Researcher: The surface this binder covers is one face of a target helix, together with nearby loops and a short stretch of strand. The target is a bacterial JAB domain-containing protein, and the binder is an 84-residue minibinder.

Target sequence: MSHWPEHILDEVGRHLEAAYPFEGCGVILRAEGSGALRIRPLRNAADNPRVAYAFAPEEWLAVCMDADVRSERVVCVFHSHVDAPATFSREDLLRAAPEGHPLLPDVSYLIGSVHRGCVHYVSEYEWLEGNFVLRTG

Starting binder: SVIIDILEDFREKLAKAKASEVKQLHKELVAEFKRQGVHRNRVPAQFATAIKLAFNQEPEEEAKKVTQRITERALKWLRRKAAQ

Modeller: The binder meets that surface mainly with helices 3 and 4. Every structure and outcome here is a computer prediction, with no laboratory measurement behind it. Each variant is built on the best design so far, the current lead, and compared with it.

Researcher: In the model, does W77→F in the binder tighten or loosen the complex?

Modeller: It tightens the modelled complex and becomes the current lead. On helix 4, both rings rest against the target's M65 and V69, so the contacts don't explain the gain. The smaller ring may fit this hydrophobic patch more comfortably.

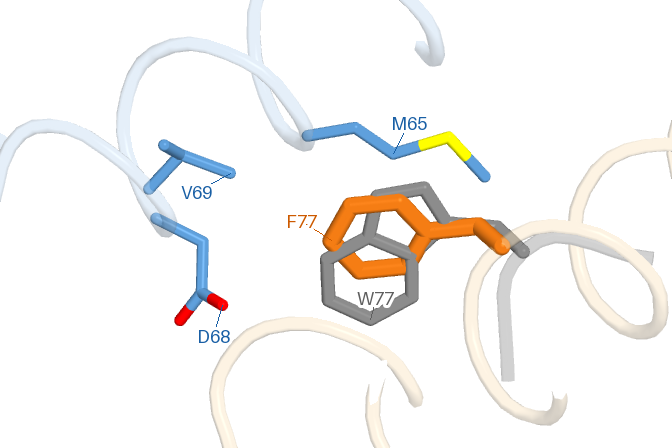
W77→F beside target M65, D68 and V69, with the old side chain gray, the new one orange and the target's residues blue. These views use one predicted model apiece and draw its polar contacts as dashes; the text counts only contacts that most of the models share.

Researcher: Should I expect F77→V to leave binding intact, or change it?

Modeller: Expect a large change for the worse, so F77 stays. Valine keeps the target's M65 but loses V69, and a new contact between binder A74 and M65 does not compensate. Valine is probably too short to span the patch.

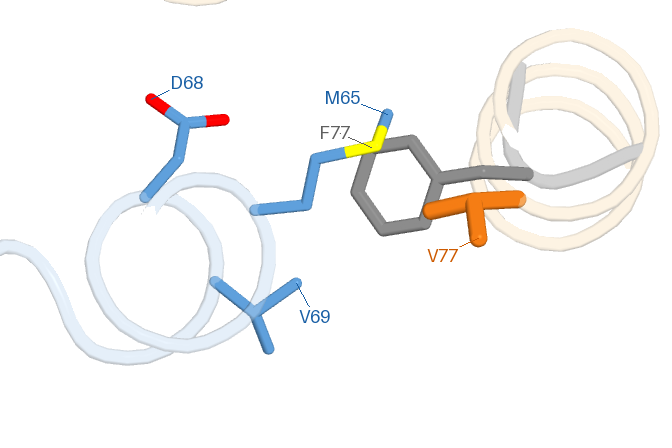
F77→V with target M65, D68 and V69.

Researcher: Say whether I70→F hurts or helps predicted binding.

Modeller: It hurts badly and is dropped. The helix 4 isoleucine lies against the target's E58 and L61, whereas with phenylalanine the model cannot place the binder reliably. A rigid ring may be too bulky here.

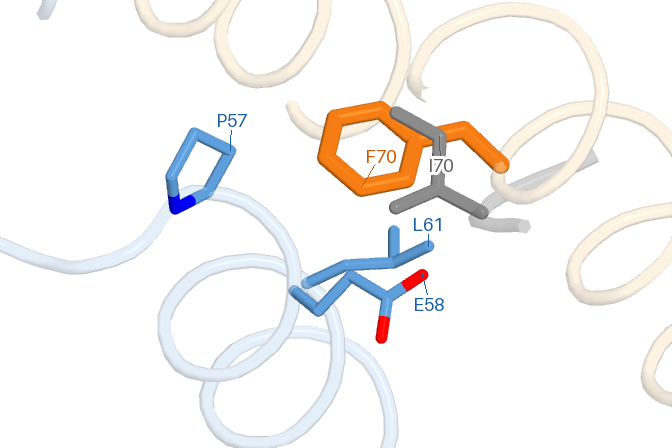
I70→F with target P57, E58 and L61.

Researcher: Does the binder mutation R73→N tighten or loosen the modelled complex?

Modeller: It tightens it, and N73 joins the current lead. Arginine, on helix 4, donates a hydrogen bond to the backbone of target E58, while asparagine only grazes E58 and M65. Less contact does not explain a gain, though holding a long, flexible arginine in place may cost more than its bond returns.

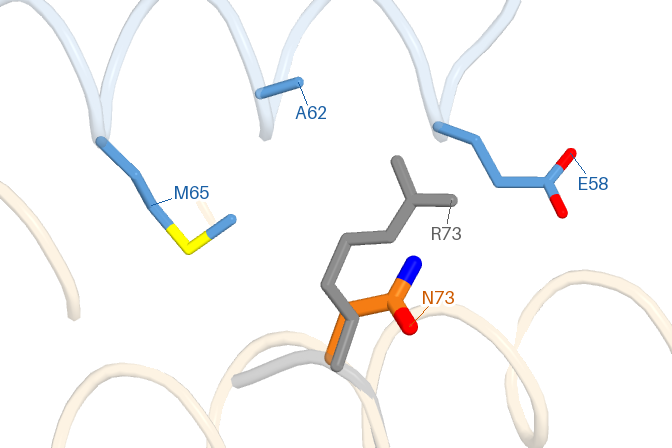
Binder R73→N with target E58, A62 and M65.

Researcher: Is I70→L expected to leave binding as it is, or change it?

Modeller: The predicted change is for the better, and L70 is carried forward. In the current lead, isoleucine packs only against the target's E58. Leucine reaches P57, E58 and L61, and binder N56 picks up target P98. The two side chains are the same size, which suggests that branching farther from the backbone suits this spot.

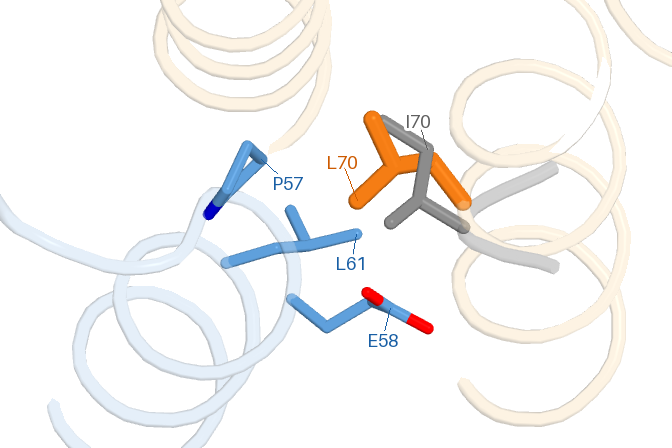
I70→L with target P57, E58 and L61.

Researcher: Does A50→R hurt or help in the prediction?

Modeller: It hurts greatly, and A50 remains. This helix 3 alanine sits against the target's P57. The arginine variant yields no trustworthy arrangement of the complex, plausibly because a long, charged side chain cannot fit where a methyl group does.

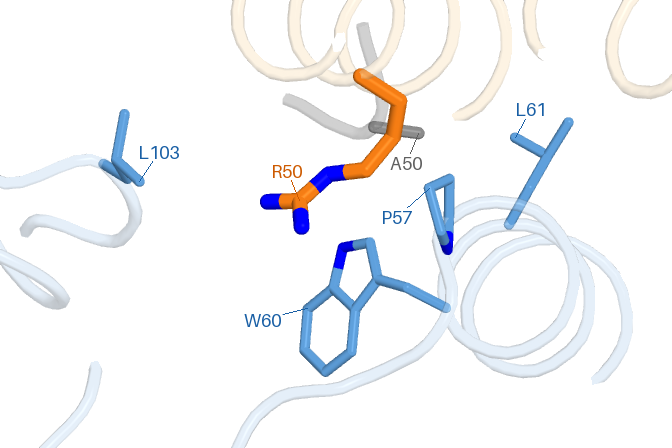
A50→R with target P57, W60, L61 and L103.

Researcher: Is the computed complex tighter or looser with binder Q57→I?

Modeller: Looser, so Q57 is kept. Glutamine, on helix 3, hydrogen-bonds to the backbone of target F55. Isoleucine cannot make that bond and leans on target P57 instead, while binder V43 and N56 lose target D68 and P98, respectively. The polar link seems worth more than the added hydrophobic contact.

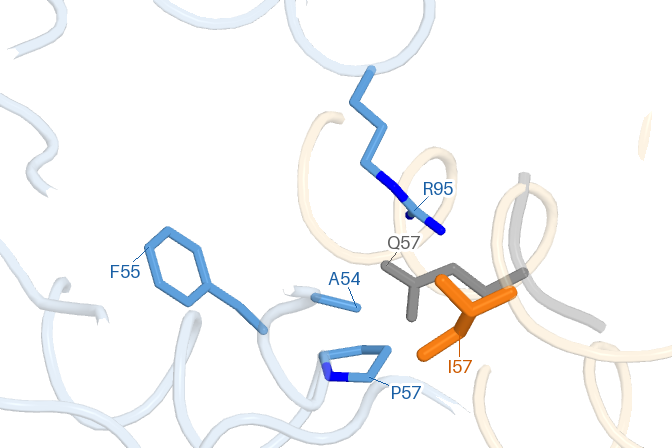
Binder Q57→I with target A54, F55, P57 and R95.

Researcher: Should I expect binding to stay intact after binder A54→L, or change?

Modeller: Expect it to become much worse, leaving the current lead unchanged. Either helix 3 side chain touches target P57. With leucine, however, binder L53 loses P57, Q46 loses its packing against target W60 and V43 loses target D68, although binder V66 gains target E58. The extra bulk may wedge helix 3 out of position.

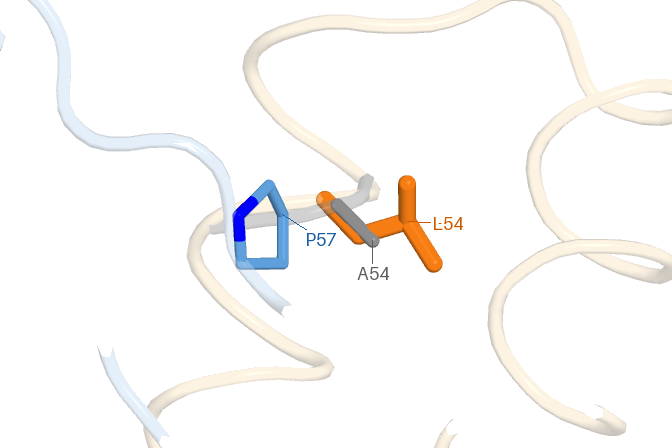
Binder A54→L with target P57.

Researcher: Tell me whether L70→V hurts or helps modelled binding.

Modeller: It hurts, and leucine stays. Valine still meets the target's P57, E58 and L61, but binder V43 and F47 lose target D68 and L61, respectively. Perhaps the binder must shift to bring the shorter side chain into contact.

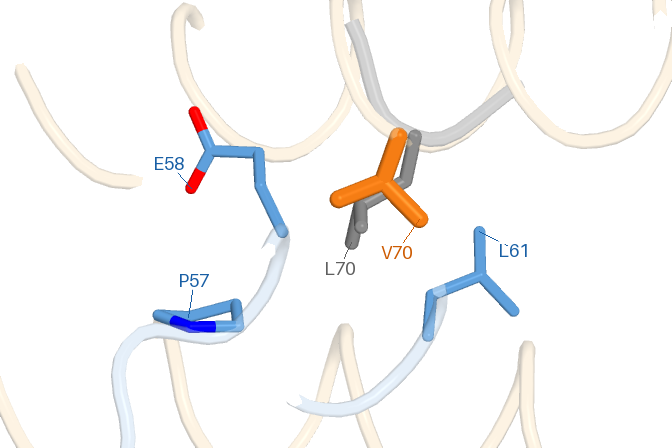
L70→V with target P57, E58 and L61.

Researcher: In the model, does A50→M tighten or loosen the complex?

Modeller: It loosens the modelled complex and is set aside. Methionine keeps target P57 and adds W60. Binder T49 gains target L103, and binder R42 hydrogen-bonds to the backbone of target A67. But R42 loses its salt bridge to target D68, and binder V43 and Q46 lose their packing against D68 and W60. Making room for methionine appears to cost more than the new contacts supply.

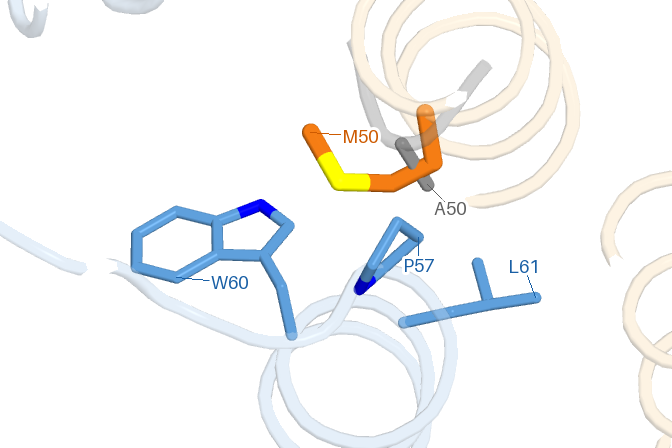
A50→M with target P57, W60 and L61.

Researcher: Would A74→S leave predicted binding intact, or alter it?

Modeller: It alters it for the worse, so A74 stays. Both residues, on helix 4, only brush the target's L61 and M65. The losses are elsewhere: binder V43, Q46 and F47 stop packing against target D68, W60 and L61, respectively. A hydroxyl may be unwelcome beside hydrophobic residues, but the local contacts don't settle it.

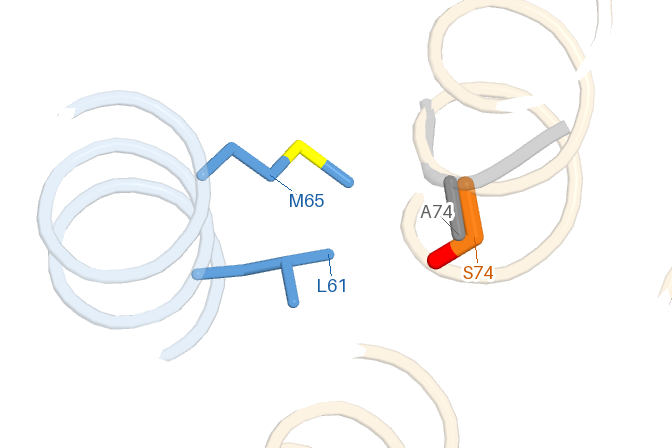
A74→S with target L61 and M65.

Researcher: Is L70→S predicted to hurt or help binding?

Modeller: To hurt it severely, and it is not kept. Leucine covers the target's P57, E58 and L61, while serine scarcely reaches the last two. Packing of binder V43 against target D68 and binder Q46 against target W60 also goes. A small polar residue probably leaves this largely nonpolar site underfilled.

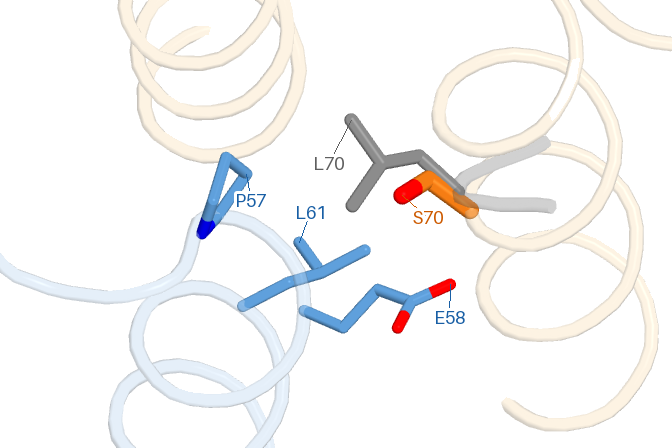
L70→S with target P57, E58 and L61.

Researcher: Does F77→I make the predicted complex tighter or looser?

Modeller: Much looser, so phenylalanine remains. In the current lead its ring lies across the target's M65, D68 and V69, but isoleucine reaches only M65, as valine does. Hydrophobicity alone seems insufficient without the reach of an aromatic ring.

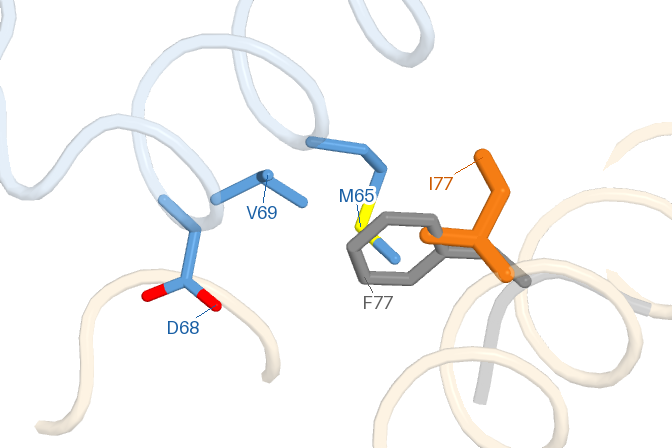
F77→I with target M65, D68 and V69.

Researcher: Should I expect Q46→G to preserve binding, or change it?

Modeller: Expect a change for the better, and G46 enters the current lead. Glutamine, on helix 3, hydrogen-bonds to target W60 and rests against W60 and C64. Glycine hardly meets those two or L61. Meanwhile binder R40 gains a backbone hydrogen bond to target R73, and binder R42 settles against target A67 and S71, though binder N56 loses target P98. Removing the side chain may let this end of the helix sit closer.

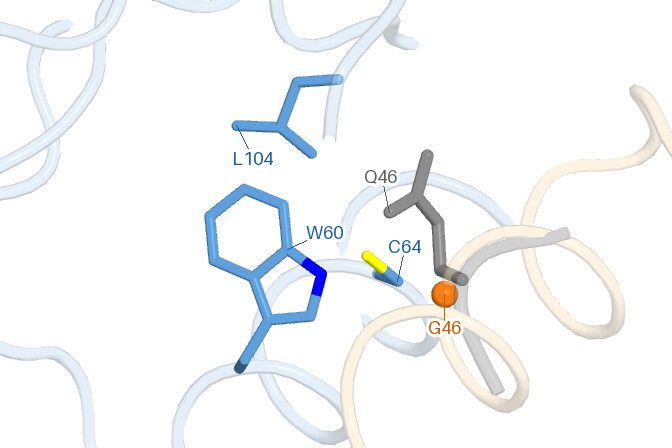
Q46→G with target W60, C64 and L104.

Researcher: Say whether R40→N hurts or helps computed binding.

Modeller: Neither. The prediction is about the same, and the current lead keeps R40. This loop residue loses its salt bridge with target D106 but retains the backbone hydrogen bond to target R73, which suggests the salt bridge contributes little.

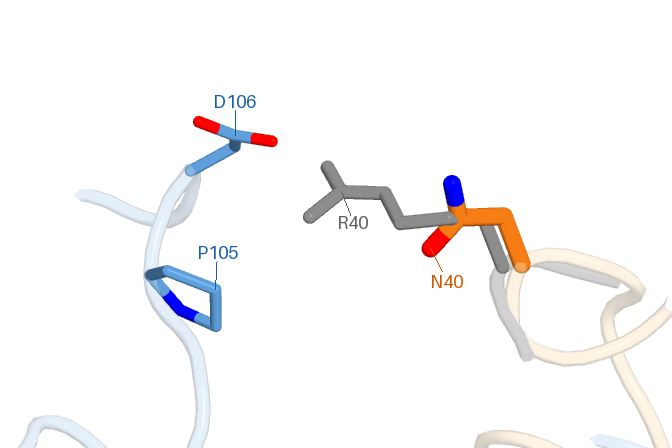
R40→N with target P105 and D106.

Researcher: Does L70→P tighten or loosen the complex in the model?

Modeller: It loosens the modelled complex drastically, and L70 stays. Where leucine fits against target P57, E58 and L61, proline leaves the binder with no dependable placement. Proline lacks the backbone hydrogen that helical bonding needs, so it probably distorts helix 4.

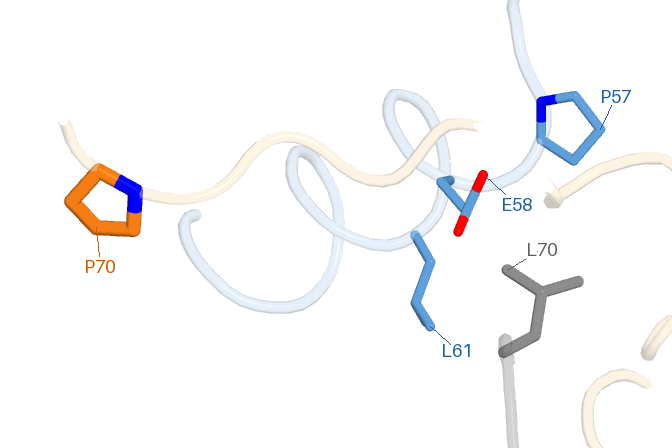
L70→P laid onto the earlier design's pose, with target P57, E58 and L61.

Researcher: Which variant ranks highest overall?

Modeller: The one combining W77→F, R73→N, I70→L and Q46→G. Its predicted binding is far better than the starting binder's, and its interface is modelled with confidence.

Its sequence: SVIIDILEDFREKLAKAKASEVKQLHKELVAEFKRQGVHRNRVPAGFATAIKLAFNQEPEEEAKKVTQRLTENALKFLRRKAAQ

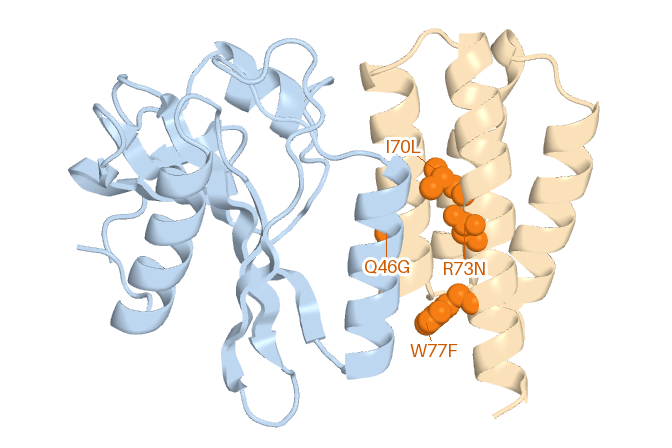
The whole final complex, with the target pale blue, the binder pale orange and the side chains that differ from the start as orange spheres.

Researcher: What does this target want from a binder?

Modeller: The predictions favor closely fitted hydrophobic side chains along the target helix from P57 to V69. Of those tried, leucine is best at binder position 70, against target P57, E58 and L61, and phenylalanine at 77, across target M65, D68 and V69. They favor small residues where the binder comes close, with glycine at 46 and alanine at 50, 54 and 74. They also prefer asparagine to arginine at binder 73, and a hydrogen-bonding glutamine to isoleucine at binder 57.

Around that core, the model pairs binder R42 with target E32 and D68, and binder K52, R69 and K81 with target E99, E58 and D68, respectively. No variant tests those salt bridges directly, and the one from binder R40 appears dispensable.

On the binder, the predictions argue against bulk at 50 or 54, serine at 74, valine or isoleucine at 77, and a shorter, polar, aromatic or helix-breaking residue at 70.